Biochemist: The target is the UPF0298 protein FE782_23335, or possibly one domain of it, and the binder is an 81-residue minibinder.

Target: MIAERTGYIVWLHDAKPARNLDKYGSLHYVSRKMNYAVIYVNSDRAEETMKSIQRLPYVKKVERSYRSEIRTEYNSNMPDKTRFYSY

Starting design: GPGDDVVLEPSKETVRLLAGNHRDQLEKLRKQKGADKKLVDRLLKEIDRLAKKKPSKKVLSQLANIMHEIMEQAAKVKAAN

Predicted structure:
């Protein structure tokens, strides 16, 4: 089974400790200018992981990812393949 | 150095996630009384342009600059109301 990932935007009170977010998933980006991070976590435990991140003292808010504007994988007829993403 | 963004791996997935977030915030801003609709339209076009580029640290930094502009406009609208 290929594990799906869920992306979050993590808004921060302070970006300095944000590198510690890599304990929770795949940390892709931290903006020190805007105090946010982008992290991907395993979808199987995404809610549990999100709650843990929200409790961190330097985290302000966690938001789910928005839909991609690329629709090619949704335009295919693959009902038993919905667990796979090309991106 | 201090102030440097951390970019572990620029990815199309991350760019799409940020672009989607910023579009949603711009559409909410457009609906507020007094919002500069020309600014909103310009920023939406810039997000679309950035989303078509190869992912890079520069693209991610420019998306962060757009979020800064969104927040500045939102603050101006709030203060005027």
């Amino acid at each position: 089974m290929i594990a799906e990932r869920t992306g979050y935007i993590v808004w921060l009170h302070d970006a300095k400790p944000a590198r510690n977010l890599d304990k929770y998933g795949s940390l892709h980006y931290v903006s020190r200018k805007m105090n946010y991070a982008v992290i991907y976590v395993n979808s199987d435990r995404a809610e549990e992981t999100m709650k843990s991140i929200q409790r961190l003292p330097y985290v302000k808010k966690v938001e789910r990812s928005y839909r991609s504007e690329i629709r090619t994988e949704y335009n295919s007829n693959m009902p038993d393949k919905t667990r796979f993403y090309s991106y | 150095g201090p102030g440097d963004d951390v970019v572990l791996e620029p990815s199309k997935e991350t760019v799409r996630l940020l672009a989607g977030n910023h579009r949603d915030q711009l559409e909410k801003l457009r609906k507020q009384k007094g919002a500069d609709k020309k600014l909103v339209d310009r920023l939406l076009k810039e997000i679309d342009r950035l989303a078509k580029k190869k992912p890079s640290k520069k693209v991610l930094s420019q998306l962060a600059n757009i979020m800064h502009e969104i927040m500045e406009q939102a603050a101006k609208v709030k203060a005027a109301n």

Where is the site?

Structural biologist: Mostly on the target's strands, including Ile9, Trp11, His28, Tyr29, Tyr36, Val38 and Tyr40, and the loop from Arg32 to Met34. The binder lays its first and third helices there, while its N-terminal loop pairs with a strand. All structures and binding outcomes here are computed, not measured. Each mutant is made from the best design so far and compared with it, and only improvements carry forward.

Biochemist: Binder Lys12, in the first helix, has no consistent target contact. Is lysine 12 to glutamine predicted to strengthen or weaken binding?

Structural biologist: Neither; predicted binding stays about the same. Gln12 finds no lasting partner either, which probably explains it. Elsewhere, binder Glu9 gains hydrogen bonds to target His28, while binder Asn21 loses one to Glu63.

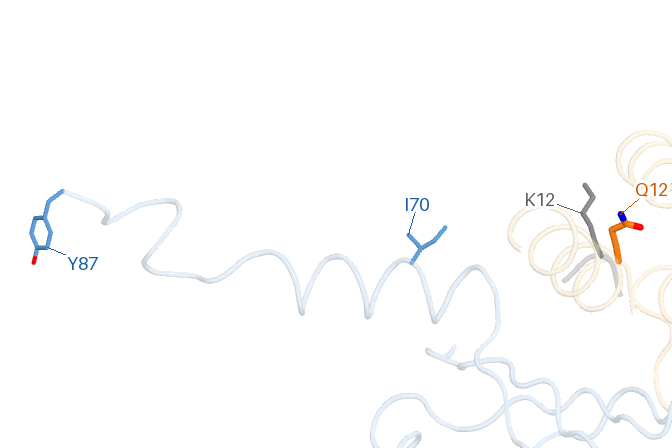
Lysine 12 to glutamine, with the old side chain gray, the new one orange, and target Ile70 and Tyr87 blue. Throughout, dashed lines are the polar contacts of just the one model drawn; the text counts only contacts that most of the models share.

Biochemist: In the binder's third helix, Leu60 rests on target Tyr29 and hydrogen-bonds to it through its backbone, while Leu63 grazes Tyr36. Is leucine 60 to methionine with leucine 63 to alanine a gain or a loss?

Structural biologist: A predicted loss, with no reliable placement of the binder. Alanine may leave a cavity, or methionine may fit Tyr29 poorly; their effects can't be separated.

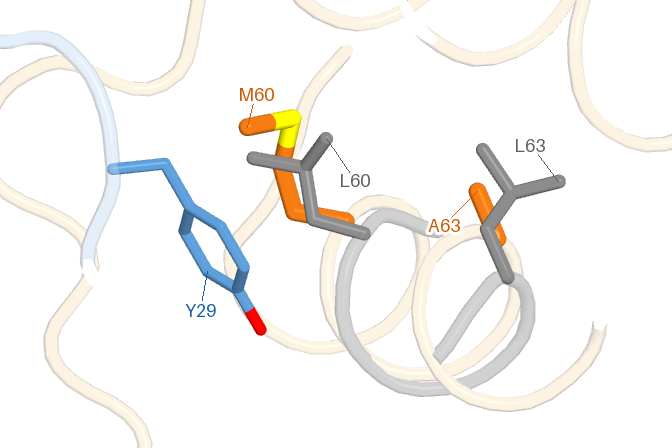
Leucine 60 to methionine and leucine 63 to alanine, with target Tyr29.

Biochemist: Binder Leu17, in the first helix, nestles among target Gly7, Ile9, Val38, Tyr40 and Ser65. Does binding survive leucine 17 to isoleucine intact?

Structural biologist: No, it is predicted to weaken greatly, and the bound arrangement becomes uncertain. Isoleucine is similarly hydrophobic but branches nearer the backbone, so this pocket seems to select for shape.

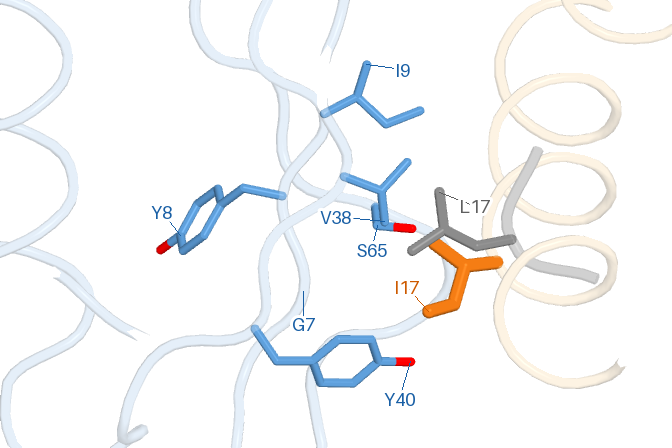
Leucine 17 to isoleucine, with target Gly7, Ile9, Val38, Tyr40 and Ser65.

Biochemist: Its neighbour Leu18 lies against target Ile9, Tyr29, Tyr36 and Val38. Briefly: leucine 18 to valine and binding?

Structural biologist: Little predicted effect. Valine only brushes Ile9, Tyr36 and Val38, and binder Thr14 loses a hydrogen bond to Tyr40. Apparently a smaller hydrophobic side chain suffices here.

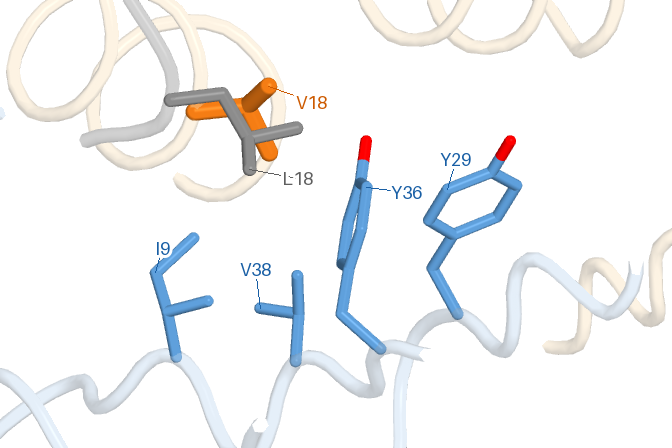
Leucine 18 to valine, with target Ile9, Tyr29, Tyr36 and Val38.

Biochemist: Asn65, in the binder's third helix, hydrogen-bonds to target Lys33. Should asparagine 65 to tyrosine strengthen or weaken binding?

Structural biologist: It is predicted to weaken it. No dependable complex emerges, but a bulky ring may be unable to reproduce the small amide's hydrogen bond.

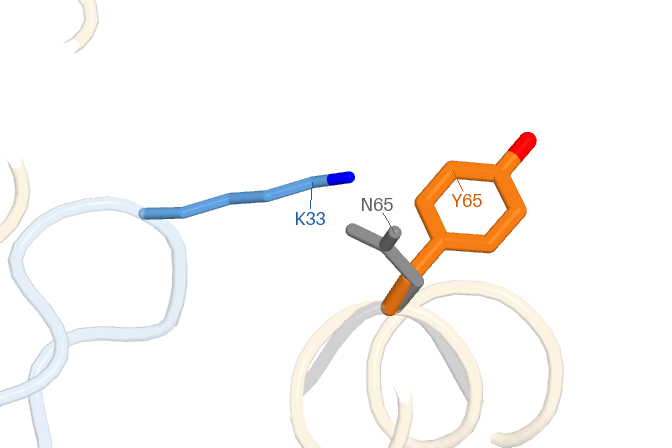
Asparagine 65 to tyrosine, overlaid on the earlier design's pose, with target Lys33.

Biochemist: Glu9, in the binder's loop, only skims target His28. Is glutamate 9 to alanine a gain or a loss?

Structural biologist: Seemingly a loss, by prediction, with the binder's position unresolved. So light a contact hardly explains that, though alanine would forfeit any side-chain hydrogen bond to His28.

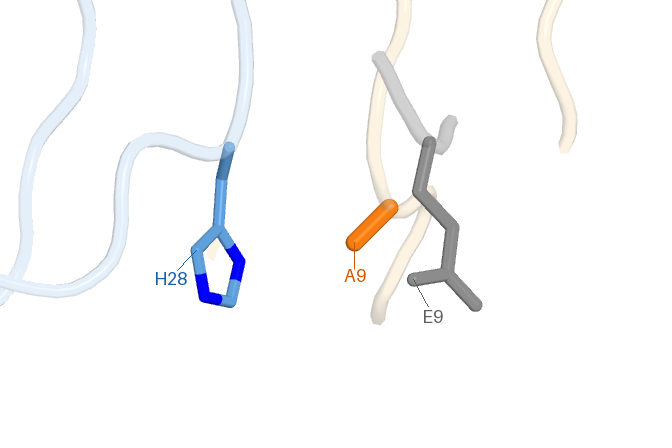
Glutamate 9 to alanine, with target His28.

Biochemist: Glu13, in the binder's first helix, forms a salt bridge with target Arg5 and meets Tyr40 through packing and a backbone hydrogen bond. Does binding survive glutamate 13 to tyrosine?

Structural biologist: No, modelled binding weakens, and the new contacts are uncertain. Losing the charge or accommodating the ring could be responsible.

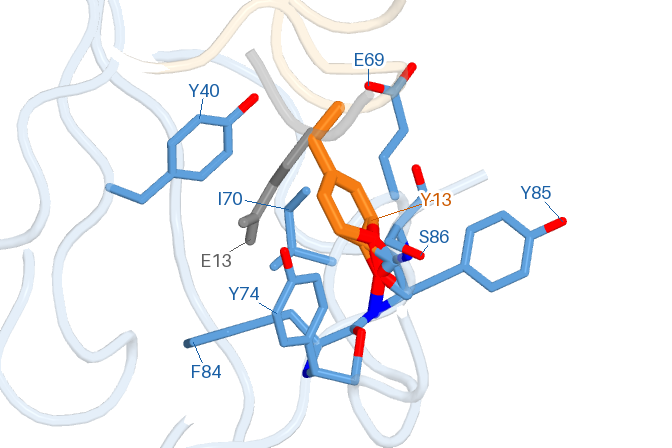
Glutamate 13 to tyrosine, with target residues including Tyr40, Glu69 and Ile70.

Biochemist: In the binder's loop, Val6 touches target Arg19 and Val30, and Leu8 touches Leu27 and His28. Their backbones pair with Val30 and His28 respectively. Briefly: valine 6 to glutamate plus leucine 8 to tyrosine?

Structural biologist: That improves predicted binding, so both substitutions carry forward. Glu6 keeps its backbone pairing and trades valine's packing for a salt bridge with target Arg32, while Tyr8 preserves leucine's contacts. Binder Glu9 gains packing and both backbone and side-chain hydrogen bonds with His28, although Thr14 loses a hydrogen bond to target Tyr40. The charge pair and longer backbone pairing plausibly secure the loop, but neither substitution can take sole credit.

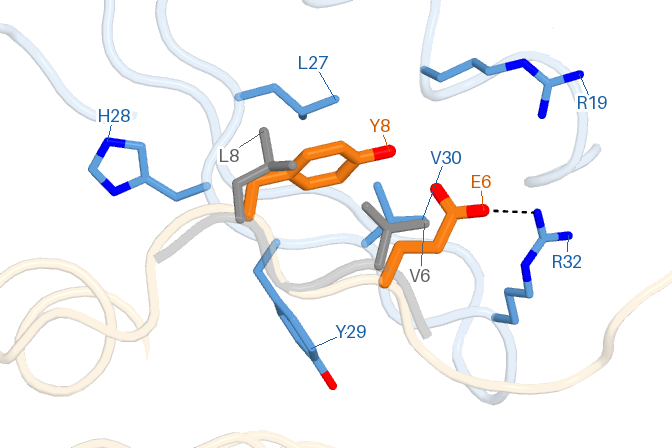
Valine 6 to glutamate and leucine 8 to tyrosine, with target Leu27, His28, Val30 and Arg32.

Biochemist: Binder Leu60 still sits against target Tyr29. Is leucine 60 to asparagine expected to strengthen or weaken binding?

Structural biologist: Expected to weaken it sharply, leaving no trustworthy pose. A polar amide is probably a poor replacement for leucine against that aromatic ring.

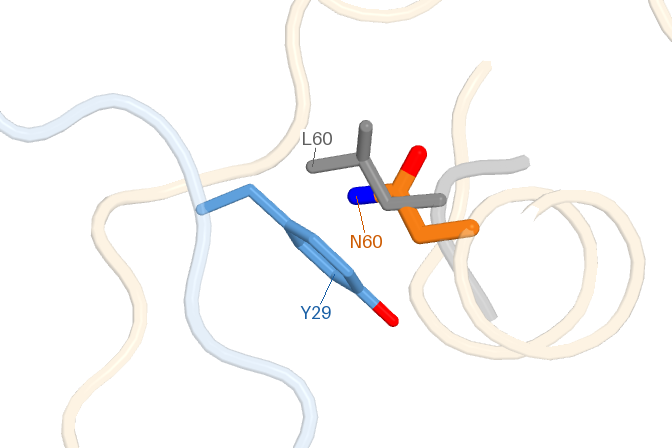
Leucine 60 to asparagine, with target Tyr29.

Biochemist: Binder Glu13 now has just its packing and backbone hydrogen bond with target Tyr40. Is glutamate 13 to proline a gain or a loss?

Structural biologist: A large predicted loss. Proline keeps the backbone bond but loses the packing, and binder Glu9 loses a hydrogen bond to His28. Since tyrosine also fares poorly, this position may need a flexible, polar side chain; proline could additionally distort the helix.

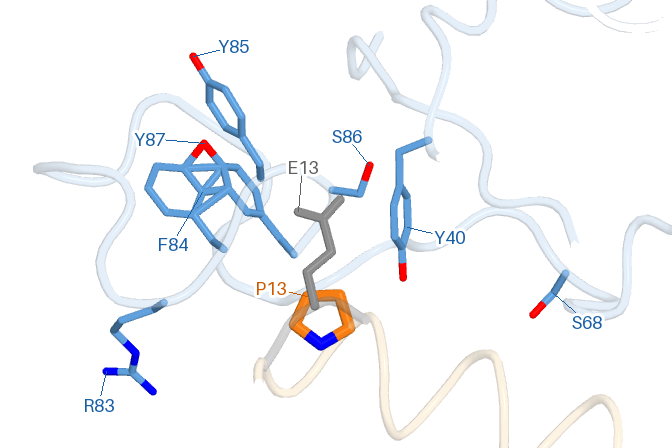
Glutamate 13 to proline, with target residues including Tyr40, Ser68 and Phe84.

Biochemist: Binder Tyr8 lies along target Leu27 and His28, and Met71, in the third helix, covers target Trp11 and Met34. Does binding survive tyrosine 8 to glutamate with methionine 71 to leucine?

Structural biologist: No, computed binding falls steeply, without a well-defined complex. Glutamate may pack poorly on Leu27, or leucine may lack methionine's reach; either or both could matter.

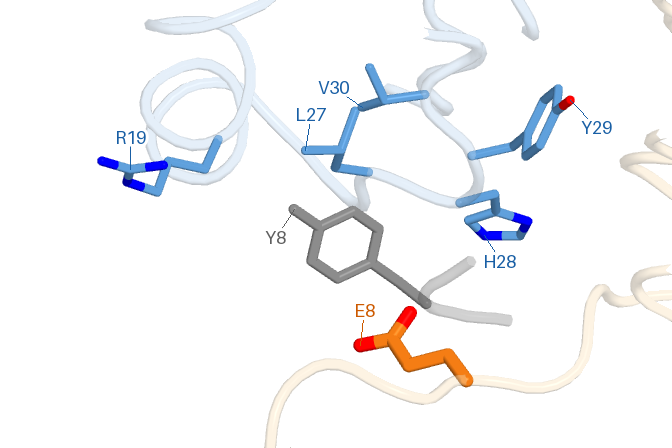
Tyrosine 8 to glutamate, overlaid on the earlier design's pose, with target Leu27, His28 and Tyr29.

Biochemist: Binder Leu17 fills its pocket by target Ile9 and Val38, and Asn21, a turn along, also touches Ile9. Briefly: leucine 17 to glutamate with asparagine 21 to tyrosine?

Structural biologist: That severely impairs predicted binding, and the binder can't be placed with confidence. Burying a charge in the pocket is a likely cause, though the tyrosine may contribute.

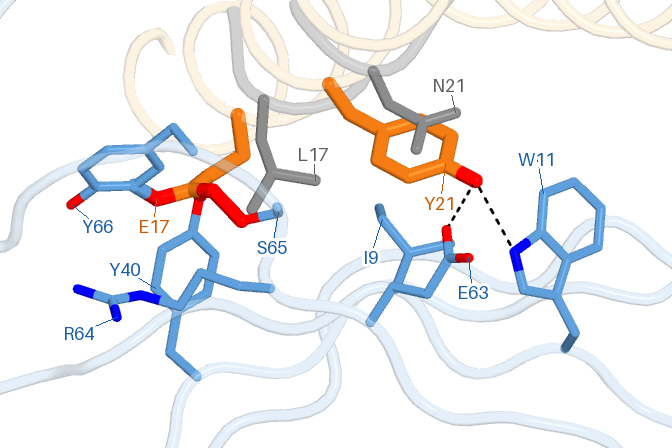
Leucine 17 to glutamate and asparagine 21 to tyrosine, with target Ile9, Tyr40, Glu63 and Ser65.

Biochemist: In that same pocket, does leucine 17 to glutamine alone strengthen or weaken binding?

Structural biologist: It is predicted to weaken it greatly, again with no clear pose. Glutamine is uncharged but polar. Taken with isoleucine, this suggests the pocket needs both leucine's hydrophobicity and its shape.

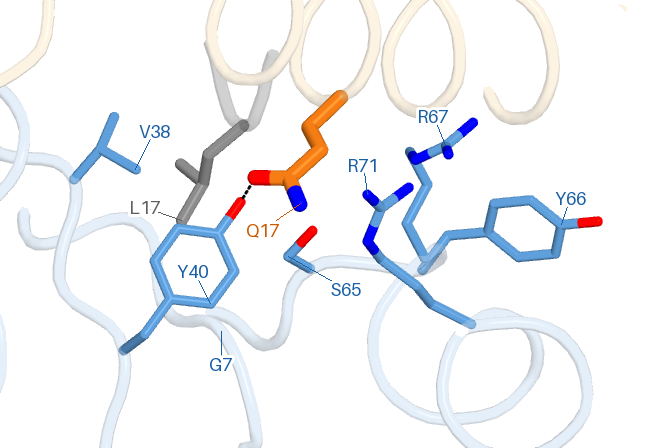
Leucine 17 to glutamine, with target Gly7, Val38, Tyr40 and Ser65.

Biochemist: Asp5, in the binder's loop, touches target Tyr29 and Ser31 and hydrogen-bonds to Tyr29 and the Arg32 backbone. Binder Leu63 grazes Tyr36. Is aspartate 5 to methionine with leucine 63 to isoleucine a gain or a loss?

Structural biologist: A heavy loss in the prediction, with the interface unresolved. Methionine can't replace aspartate's side-chain hydrogen bonds, which may explain it, but isoleucine could also disturb the third helix.

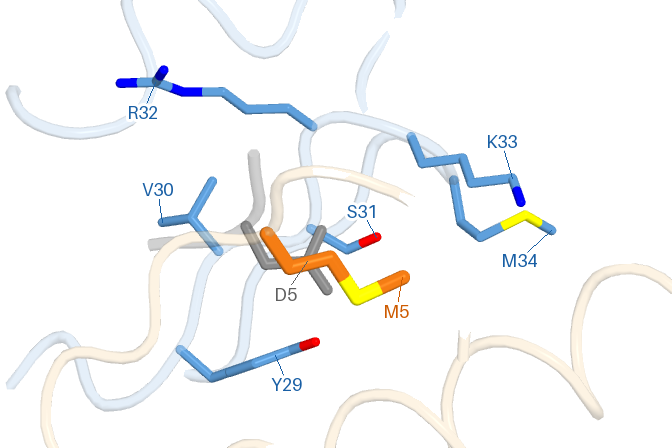
Aspartate 5 to methionine, with target Tyr29, Ser31 and Arg32.

Biochemist: In that loop, binder Asp4 hydrogen-bonds through its backbone to target Arg32. Does binding survive aspartate 4 to threonine, again with leucine 63 to isoleucine?

Structural biologist: No, it is predicted to be much weaker, with no settled arrangement. A backbone bond needn't depend on the side chain, so the contacts don't explain this. Both mutants containing Ile63 fare badly, making it suspect, but neither isolates it.

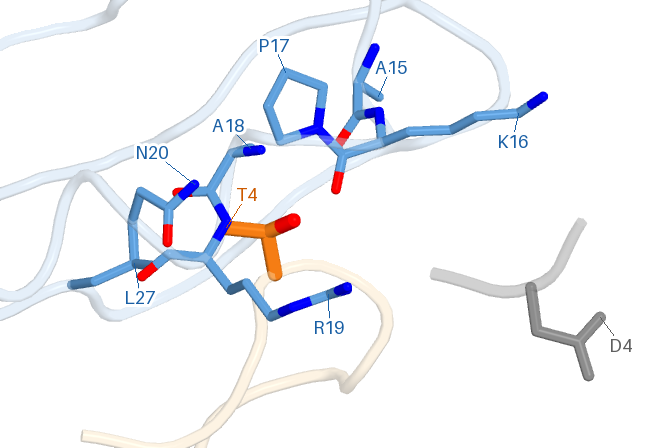
Aspartate 4 to threonine, overlaid on the earlier design's pose, with target residues including Arg19 and Leu27.

Biochemist: His22, in the binder's first helix, scarcely reaches target Tyr36. Briefly: histidine 22 to phenylalanine and binding?

Structural biologist: A large predicted improvement, making this the best design so far. Phe22 packs against both Trp11 and Tyr36 of the target. Binder Thr14 regains its hydrogen bond to Tyr40 while losing packing against His28. A nonpolar ring probably suits the aromatic patch better than histidine's polar one.

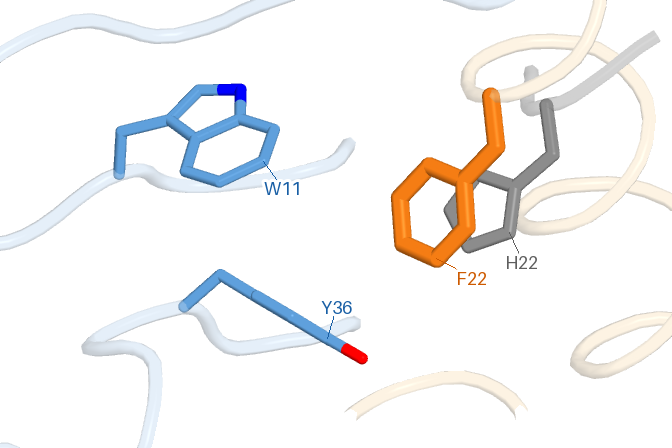
Histidine 22 to phenylalanine, with target Trp11 and Tyr36.

Biochemist: With binder Phe22 on that patch and Leu60 on target Tyr29, should phenylalanine 22 to tyrosine plus leucine 60 to valine strengthen or weaken binding?

Structural biologist: They are predicted to weaken it greatly, and no convincing pose remains. The added hydroxyl may be costly to bury, or valine too short to cover Tyr29; the blame can't be assigned.

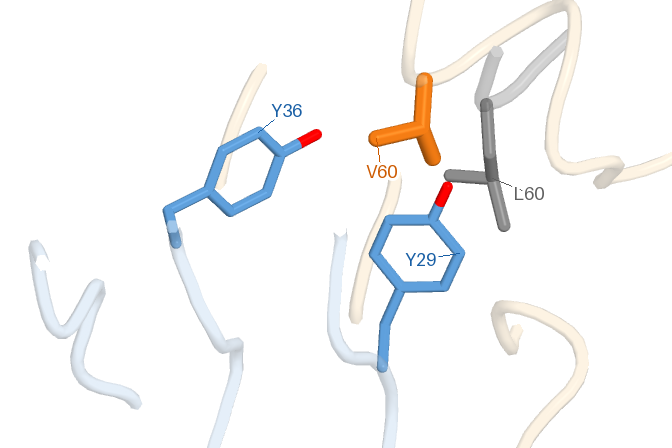
Leucine 60 to valine, with target Tyr29 and Tyr36.

Biochemist: Which design is best overall?

Structural biologist: The one combining valine 6 to glutamate, leucine 8 to tyrosine and histidine 22 to phenylalanine. Its predicted binding is far better than the starting design's, and its interface is confidently modelled.

Final design: GPGDDEVYEPSKETVRLLAGNFRDQLEKLRKQKGADKKLVDRLLKEIDRLAKKKPSKKVLSQLANIMHEIMEQAAKVKAAN

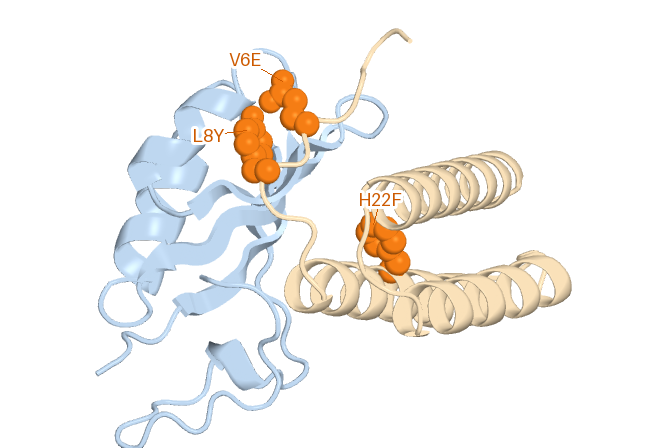
The final complex, with the target pale blue, the binder pale orange, and side chains that differ from the start as orange spheres.

Biochemist: What does this target want from a binder?

Structural biologist: The predictions favor a loop whose backbone pairs with target His28 and Val30, with binder Asp5 and Glu9 supplying side-chain hydrogen bonds. Glu6, facing target Arg32, and Tyr8 are favored as a pair.

On the binder's helices, they favor leucine at 17 in the pocket by target Ile9 and Val38, phenylalanine at 22 against Trp11 and Tyr36, and leucine at 60 on Tyr29. Binder Met67 and Met71 cover target Trp11 and Met34, while the binder's small polar Thr14 and Asn65 add hydrogen bonds. Position 12 tolerates glutamine, and 18 valine.

They argue against polar residues at 17 or 60, even isoleucine at 17, proline or tyrosine at 13, alanine at 9 and tyrosine at 65. Replacing Leu63 also looks risky, though that evidence comes only from paired substitutions.